# Mutations in an antibody Fv directed at a DUF4240 protein

A single tryptophan, set in a helix among acidic side chains, distinguishes the site examined here on the DUF4240 domain-containing protein of Cellulomonas composti. The site spans several helices and a loop near the end of the sequence.

Target: MTLDSEPPATLADFLPQFREYLGMYVPRCTYLSVCAFVAGYRWGAKDDTLGDFSEWMSERVATRPELGWPWLVLCELYPADELPDPVAFTDEQDAQAIEVLFGLLFDYYGISESTH

Starting Fv: VH: EVQLQQSGPELVQPGASVKISCKTSGYTFTRFPIHWVKQSHGKSLEWIGGIYIRHDNTSYKQSFKDKATLTVDKSSSTAYMELNSLTSEDSAVYYCATNSFDYWGQGTLVTVSA VL: DILLTQSPAILSVSPGERVSFSCRASQSVNYQLHWFQQRINGSPRLLIEYASVLKSGIPSRFSGSGSGTDFTLTINSVESEDIADYYCQQRYSTPFTFGSGTKLEIK

Structure prediction before any mutation:
Amino acid sequence: MTLDSEPPATLADFLPQFREYLGMYVPRCTYLSVCAFVAGYRWGAKDDTLGDFSEWMSERVATRPELGWPWLVLCELYPADELPDPVAFTDEQDAQAIEVLFGLLFDYYGISESTH
Amino acid sequence: EVQLQQSGPELVQPGASVKISCKTSGYTFTRFPIHWVKQSHGKSLEWIGGIYIRHDNTSYKQSFKDKATLTVDKSSSTAYMELNSLTSEDSAVYYCATNSFDYWGQGTLVTVSA
Amino acid sequence: DILLTQSPAILSVSPGERVSFSCRASQSVNYQLHWFQQRINGSPRLLIEYASVLKSGIPSRFSGSGSGTDFTLTINSVESEDIADYYCQQRYSTPFTFGSGTKLEIK
């Protein structure tokens, strides 16, 4: 288990490693930092497949289709008209939101993950 | 409204095959995976596998890898599961489900007569 | 494979009582634990996602709690329509697995 000396070409290939070693990639395991990393991976790896994820999420969360994907993911946890500010999340709120995000990304990319 | 309509009950002989259909409506068929679940009479639910239509990828529980084949017909928004070499242990209700298991078909009873 | 152990197998309670269903995972599933209701002759119905998130249209008497390996589904005041089997499911890793179920009976 090493930080990859040869980074994966796509976000989809990286996601299982990212989920498993989250604290090695983000300085704080907060929902917003994980979202920022995911978005930033697109630019750094020139991976444009995440662009369709917002539309994918919009079909799942029909009540607020104008929201970007980080907020649509939170609609899986909270009422769409009462979304909490993720800056103020507790550790438990962050951990739950991060797990929802990974579950949705794995469904979106069709990733079959084994824990080991 | 999202709906999953499965084909009707099957009564089959040991050694035969059966193909169950799951016709979907009310959402974009290719965006969400279709999962298949087995429920033996009065018992727990067992995940068979899922077909991730968007990525042309299929995942199976190991015990079903040689038993079940998952396919789709995008033009009719229909998913299929074929079960081969049937034995009495395959007698069960089979469900399709989508959108993170929020929507389920009505189930298809398969009975393998001894 | 992640084993989900539900206990007890049968819960018998009177109308209006509070009831709790237990689900224990053989390894951590973080918050990827979901609860289903199945009435006789019905399909499974998703009640709770991600341990604690109540699905739209599910009565507020249902709630879920837990993370990691120990999870609880609670009905704070049981009604006759709650007679059903209840299953937990993990989606942390494939193969996805379900618990053996707890049957709720009303005395």
């Amino acid at each position: 288990m090493t930080l990859d000396s040869e980074p994966p070409a796509t976000l989809a290939d990286f996601l299982p490693q990212f989920r498993e070693y989250l604290g090695m990639y983000v300085p704080r395991c907060t929902y917003l930092s994980v979202c920022a990393f995911v978005a930033g991976y697109r630019w750094g790896a020139k991976d444009d497949t995440l662009g369709d994820f917002s539309e994918w999420m919009s079909e799942r969360v029909a009540t607020r289709p104008e929201l970007g994907w980080p907020w649509l993911v939170l609609c899986e946890l909270y009422p769409a008209d009462e979304l909490p500010d993720p800056v103020a999340f507790t550790d438990e709120q962050d951990a739950q939101a991060i797990e929802v995000l990974f579950g949705l990304l794995f469904d979106y990319y069709g990733i079959s993950e084994s824990t080991h | 409204e999202v709906q999953l309509q499965q084909s009707g009950p099957e009564l089959v002989q040991p050694g035969a095959s059966v193909k169950i259909s799951c016709k979907t409506s009310g959402y974009t068929f290719t965006r969400f995976p279709i999962h298949w679940v087995k429920q033996s009479h009065g018992k727990s639910l067992e995940w068979i596998g899922g077909i991730y239509i968007r990525h042309d990828n299929t995942s199976y529980k190991q015990s079903f890898k040689d038993k079940a084949t998952l396919t789709v017909d995008k033009s009719s928004s229909t998913a299929y599961m074929e079960l081969n070499s049937l034995t009495s242990e395959d007698s069960a209700v089979y469900y399709c489900a989508t959108n993170s298991f929020d929507y389920w078909g009505q189930g298809t009873l398969v009975t393998v007569s001894a | 494979d992640i084993l989900l152990t539900q206990s007890p197998a049968i819960l018998s309670v009177s109308p209006g009582e509070r009831v709790s269903f237990s689900c224990r995972a053989s390894q951590s599933v973080n918050y990827q634990l979901h609860w289903f209701q199945q009435r006789i002759n019905g399909s499974p119905r998703l009640l709770i996602e991600y341990a604690s998130v109540l699905k739209s249209g599910i009565p507020s008497r249902f709630s879920g709690s837990g993370s990691g390996t120990d999870f609880t589904l609670t009905i704070n005041s049981v009604e006759s329509e709650d007679i059903a089997d209840y299953y937990c499911q993990q989606r942390y890793s494939t193969p996805f697995t379900f618990g053996s179920g707890t049957k709720l009976e009303i005395k």

All structures were predictions, and effects on binding were inferred from their computed interface scores, not measured. Antibody residues carry H: (heavy) or L: (light) and are numbered sequentially along each chain; target residues, such as that tryptophan, Trp56, have no prefix. Each variant was built on and compared with the best design so far, called the reference.

## 1. H:Ser59 and L:Ser52

Mutating H:serine 59 to histidine (CDR-H2) and L:serine 52 to threonine (CDR-L2) was predicted to strengthen binding. The heavy-chain serine had hydrogen-bonded to Ser112, whereas the longer histidine lay against that residue and bonded to the Gly110 backbone. L:Thr52 kept the hydrogen bond to Gln96, and L:Thr94 gained one to Ser112. A closer fit to the target loop may explain the gain, although neither mutation was tested alone. This variant became the reference.

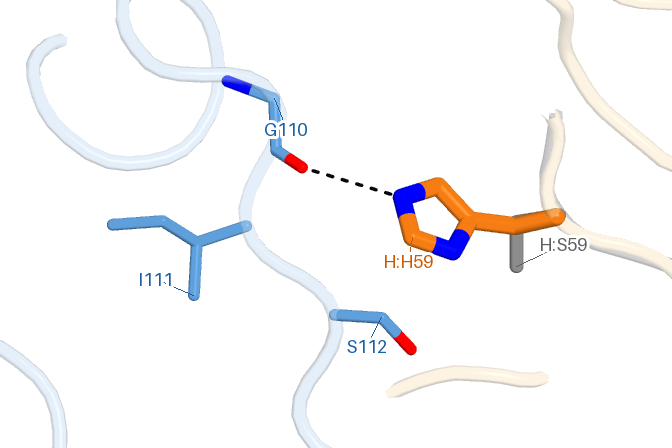
H:serine 59 to histidine beside Gly110, Ile111 and Ser112, with the old side chain gray, the new one orange and target residues blue. The close-ups each come from a single predicted structure, whose polar contacts are dashed; the text goes by what most predictions agree on, which may be fewer bonds.

## 2. L:Tyr50

With L:tyrosine 50 to arginine in CDR-L2, the variant scored far below the reference. The tyrosine had rested against Val100 and made a backbone hydrogen bond with Gln96. In a shifted pose, the arginine instead met Val61 and the Arg60 backbone. New heavy-chain hydrogen bonds formed, but those of H:Thr28 to Glu59 and H:Arg31 to Trp56 were lost. A flexible cation probably replaced the ring poorly against valine, and it was not retained.

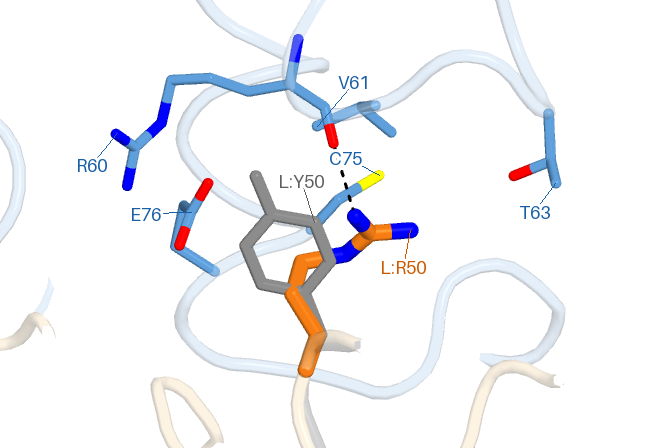
L:tyrosine 50 to arginine near Arg60, Val61, Thr63, Cys75 and Glu76, with the old binder laid onto the new pose.

## 3. L:Glu49

The framework mutation L:glutamate 49 to aspartate left the score essentially unchanged. Both side chains placed a negative charge near Glu76, so shortening the residue presumably did little to relieve any repulsion. The reference kept its glutamate.

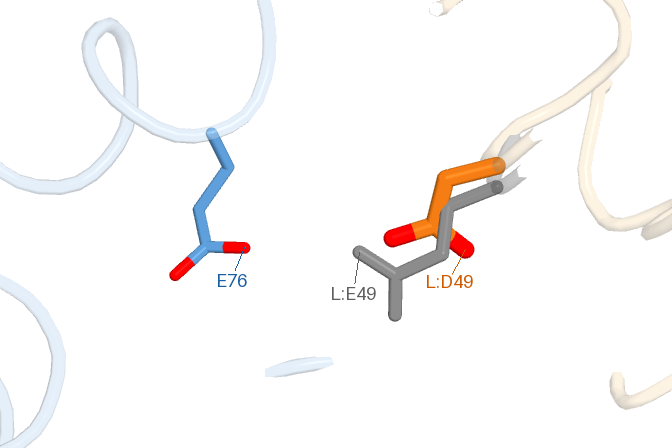
L:glutamate 49 to aspartate, shown with Glu76.

## 4. H:Phe32 and L:Tyr50

Combining H:phenylalanine 32 to methionine (CDR-H1) with L:tyrosine 50 to phenylalanine gave a much poorer predicted binder, which was discarded. No reliable complex emerged, so the new contacts could not be assessed. In the reference, H:Phe32 lay against Trp56, Glu59 and Arg60, a surface that may suit a flat ring better than a flexible chain. The light-chain mutation removed only a hydroxyl, but its share of the loss could not be separated.

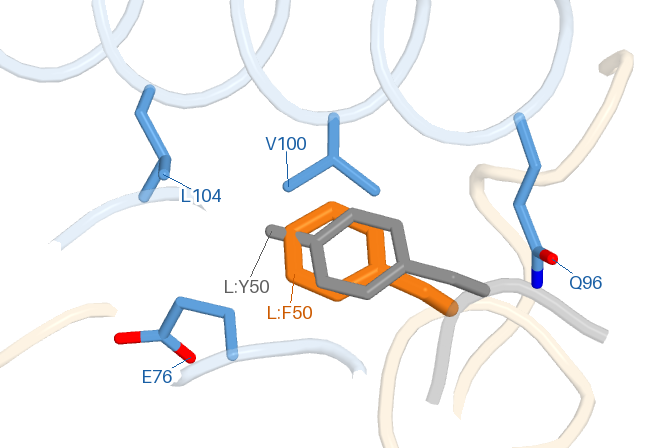
L:tyrosine 50 to phenylalanine, shown with Glu76, Gln96, Val100 and Leu104.

## 5. H:Arg31 and L:Val53

H:arginine 31 to lysine (CDR-H1), together with L:valine 53 to isoleucine (CDR-L2), was computed to be strongly unfavorable. Lysine preserved the arginine's contacts with Trp56 and its salt bridge to Glu59, and also paired with Glu55. Isoleucine touched Leu77, as valine had. Elsewhere, L:Gln32 and L:Tyr92 lost contact with Glu99, and Ser112 switched its hydrogen bond from L:Thr94 to H:His59. These modest changes did not readily explain so large a decline. Neither mutation was kept.

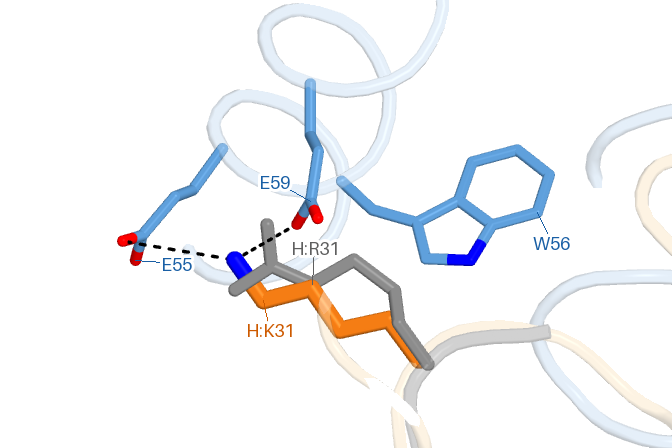
H:arginine 31 to lysine, shown with Glu55, Trp56 and Glu59.

## 6. H:Tyr52 and L:Tyr92

The variant carrying H:tyrosine 52 to leucine (CDR-H2) and L:tyrosine 92 to glutamate (CDR-L3) was far inferior by the score and was dropped. Its placement on the target was uncertain. H:Tyr52 had covered Asp107 and Gly110, while L:Tyr92 had lain against Arg19 and Glu99, with a backbone hydrogen bond to the former. Leucine offered less flat surface, and glutamate might have been repelled by Glu99; either could have contributed.

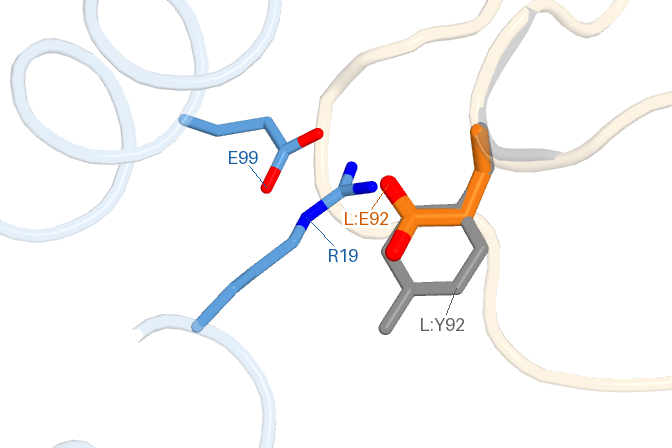
L:tyrosine 92 to glutamate near Arg19 and Glu99, with the variant laid onto the earlier design's pose.

## 7. H:Thr28 and L:Val53

Pairing H:threonine 28 to aspartate (CDR-H1) with L:valine 53 to isoleucine was predicted to weaken binding greatly, and the reference stood. The model found no dependable binding arrangement. Threonine had hydrogen-bonded to Glu59 through both backbone and side chain, so aspartate would have replaced a donor with a like charge. However, the isoleucine at the Leu77 contact was shared with variant 5 and could also have been responsible.

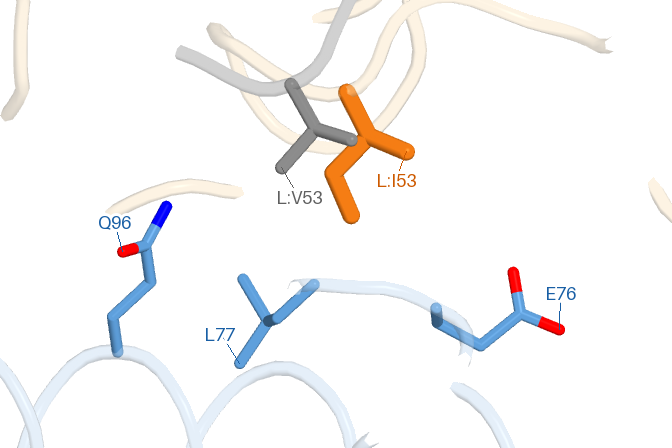
L:valine 53 to isoleucine, shown with Glu76, Leu77 and Gln96.

## 8. H:His55

Changing H:histidine 55 to phenylalanine in CDR-H2 was computed to be about neutral. Phenylalanine maintained contact with Tyr108 and Tyr109 but could not reproduce the histidine's hydrogen bonds to their backbones. H:Arg54 also lost a bond to Tyr108, while L:Gln32 gained one to Glu99. Contact with the tyrosines may have mattered more than polar bonding here. The mutation was not adopted.

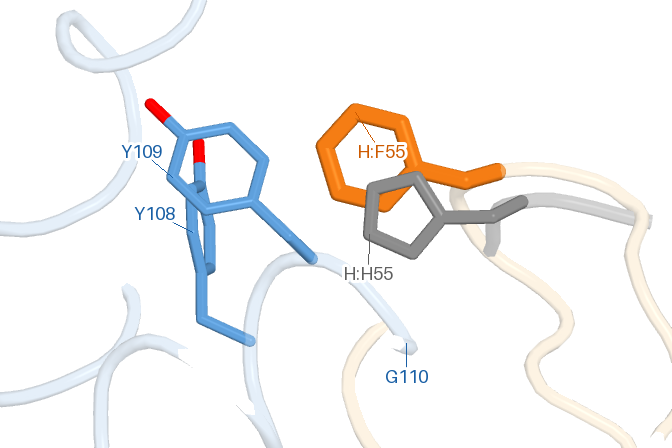
H:histidine 55 to phenylalanine, shown with Tyr108, Tyr109 and Gly110.

## 9. H:Phe32 and L:Thr52

H:phenylalanine 32 to leucine with L:threonine 52 to aspartate scored far below the reference and was set aside. The complex could not be modelled with confidence. As in variant 4, the ring against Trp56, Glu59 and Arg60 had been removed, suggesting a need for an aromatic residue. Yet aspartate also replaced the hydroxyl partner of Gln96 with a charge on an already acidic surface, leaving the cause unresolved.

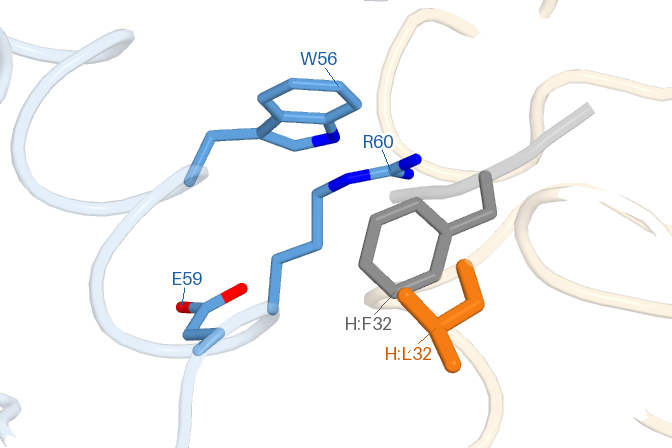
H:phenylalanine 32 to leucine, shown with Trp56, Glu59 and Arg60.

## 10. H:Pro33

On its own, H:proline 33 to isoleucine in CDR-H1 produced a much poorer predicted binder. Proline had sat against Asp107, and without it no trustworthy pose was obtained. The branched side chain may have crowded the aspartate, or the loop may have depended on proline's restricted backbone. Proline was retained.

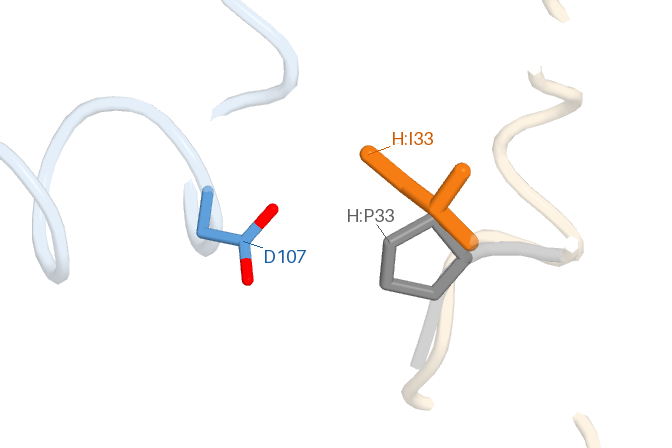
H:proline 33 to isoleucine near Asp107, with the variant laid onto the earlier design's pose.

## 11. L:Tyr31 and L:Gln32

Two adjacent CDR-L1 mutations, L:tyrosine 31 to leucine and L:glutamine 32 to asparagine, were together inferior by the score. Tyrosine had spanned Ala95, Gln96 and Glu99, but leucine reached only the latter two. Glutamine had contacted Glu99, whereas asparagine merely grazed Gly103. L:Tyr50 also lost its bond to Gln96, and L:Tyr92 its contact with Glu99. The smaller pair seemingly covered this helix less well and was not carried forward.

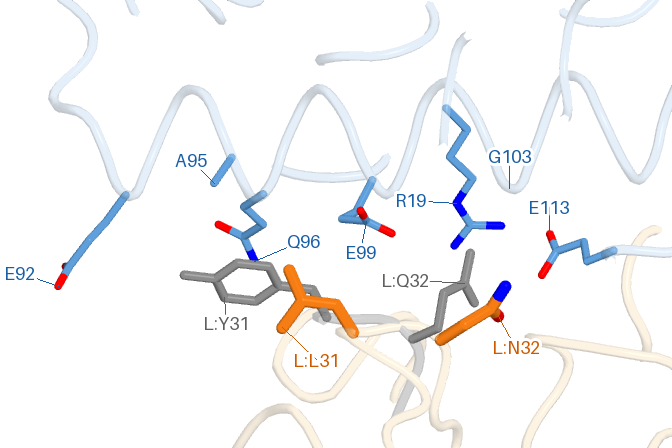
L:tyrosine 31 to leucine and L:glutamine 32 to asparagine, with target residues including Ala95, Gln96, Glu99 and Gly103.

## 12. H:Asn99 and L:Tyr92

The score changed little on mutation of H:asparagine 99 to serine (CDR-H3) and L:tyrosine 92 to asparagine. Serine gave up a hydrogen bond to Arg60 and only brushed that residue and Asp107. L:Asn92 kept the backbone bond to Arg19 and added a side-chain bond, perhaps offsetting the lost ring contacts with Arg19 and Glu99. Glu99 also lost its bond to L:Asn30 and its contact with L:Gln32. Neither original side chain appeared indispensable, but the reference was unchanged.

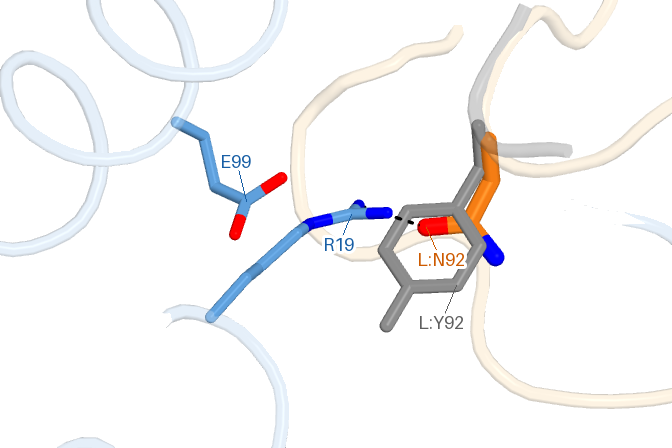
L:tyrosine 92 to asparagine, shown with Arg19 and Glu99.

## 13. H:His55 and L:Asn30

H:histidine 55 to arginine, combined with L:asparagine 30 to serine (CDR-L1), scored above the reference and replaced it. Arginine remained against Tyr109, without the histidine's Tyr108 contact or hydrogen bonds to the target backbone. Serine still touched Glu99, whose hydrogen bond passed from L:Asn30 to L:Gln32. Added positive charge may have suited the acidic target, but no new salt bridge appeared, and neither mutation could be credited individually.

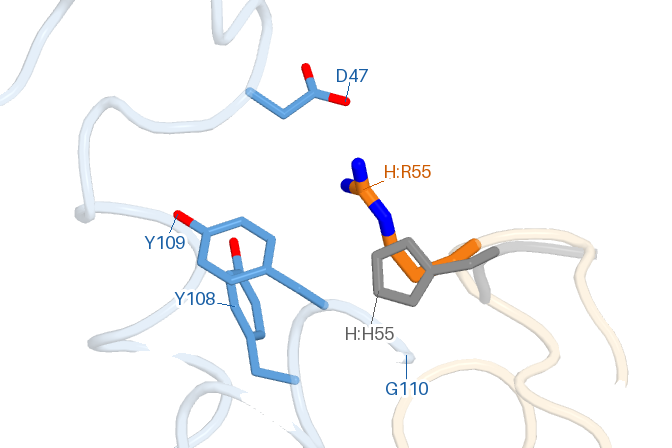
H:histidine 55 to arginine, shown with Asp47, Tyr108, Tyr109 and Gly110.

## 14. L:Tyr50

L:tyrosine 50 to leucine was computed to be highly unfavorable and was not kept. The tyrosine's contacts with Val100 and Gln96 gave way to a complex too uncertain to interpret. Hydrophobicity alone was apparently insufficient. Together with the arginine and phenylalanine variants, this suggested a preference for tyrosine's shape and possibly its hydroxyl.

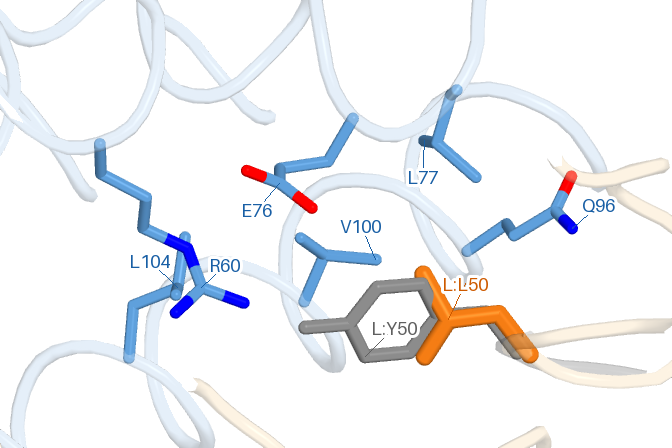
L:tyrosine 50 to leucine, with target residues including Gln96, Val100 and Leu104.

## 15. H:Asn99

Mutation of H:asparagine 99 to leucine yielded a better predicted binder, which became the reference. Leucine made only marginal contact with Arg60, to which asparagine had hydrogen-bonded. H:Arg31 and H:Arg54 also lost bonds to Glu55 and Tyr108, respectively. The contacts therefore did not explain the gain. As with serine in variant 12, the Arg60 bond seemed expendable, and leucine may additionally have supported the loop's shape.

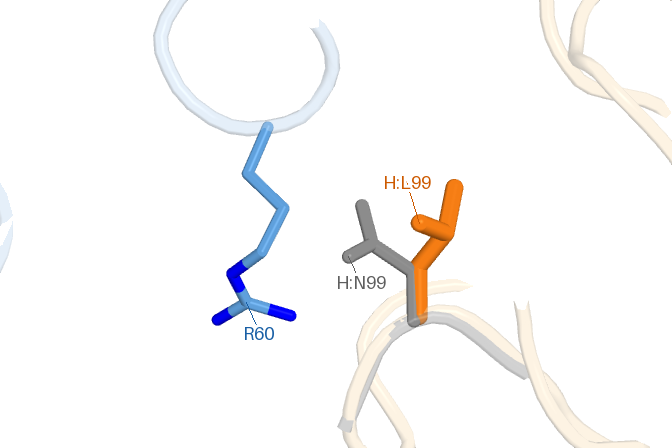
H:asparagine 99 to leucine, shown with Arg60.

## The resulting design

Variant 15 was the best overall, scoring far above the starting Fv with a confidently predicted interface. It carried H:Arg55, H:His59, H:Leu99, L:Ser30 and L:Thr52. In this model, H:Arg55 also hydrogen-bonded to the Tyr108 backbone.

Final Fv: VH: EVQLQQSGPELVQPGASVKISCKTSGYTFTRFPIHWVKQSHGKSLEWIGGIYIRRDNTHYKQSFKDKATLTVDKSSSTAYMELNSLTSEDSAVYYCATLSFDYWGQGTLVTVSA VL: DILLTQSPAILSVSPGERVSFSCRASQSVSYQLHWFQQRINGSPRLLIEYATVLKSGIPSRFSGSGSGTDFTLTINSVESEDIADYYCQQRYSTPFTFGSGTKLEIK

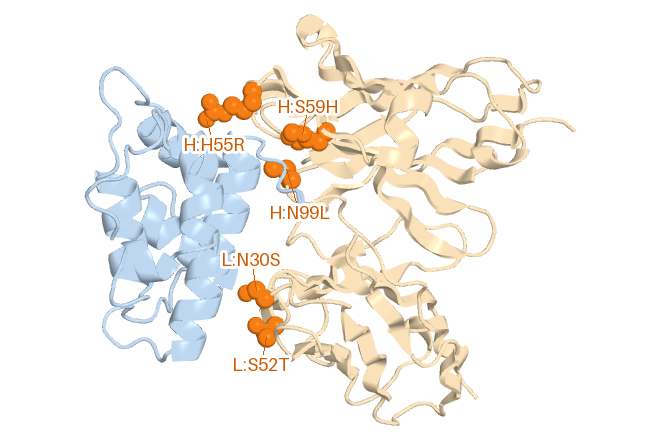
The final complex, with the target pale blue, the binder pale orange and side chains that differ from the start as orange spheres.

## What the target favors

The predictions favored tyrosine at L:Tyr50, against Val100, and proline at H:Pro33, against Asp107; single mutations supported both. Paired mutations suggested, less firmly, keeping the rings of H:Phe32 beside Trp56, H:Tyr52 over Gly110 and L:Tyr31 along the Gln96 helix, with L:Gln32 reaching Glu99.

The best model met the acidic residues with donors and cations: H:Thr28 and H:Arg31 at Glu59, and H:Arg54 at Asp52. H:Asn57, H:His59 and L:Thr94 hydrogen-bonded to the loop from Gly110 to Glu113. Leucine was favored at H:Leu99, while H:Ser100 supplied a hydrogen bond to Arg60. Arginine at H:Arg55 and small hydroxyl side chains at L:Ser30 and L:Thr52 each improved the score as part of a pair.

The predictions argued against replacing the interface rings with aliphatic side chains and, in paired mutations only, against isoleucine at L:Val53 or new carboxylates near Glu59, Gln96 and Glu99. Overall, they favored preserving these ring contacts and the positive charges facing the acidic helix over maximizing hydrogen bonds.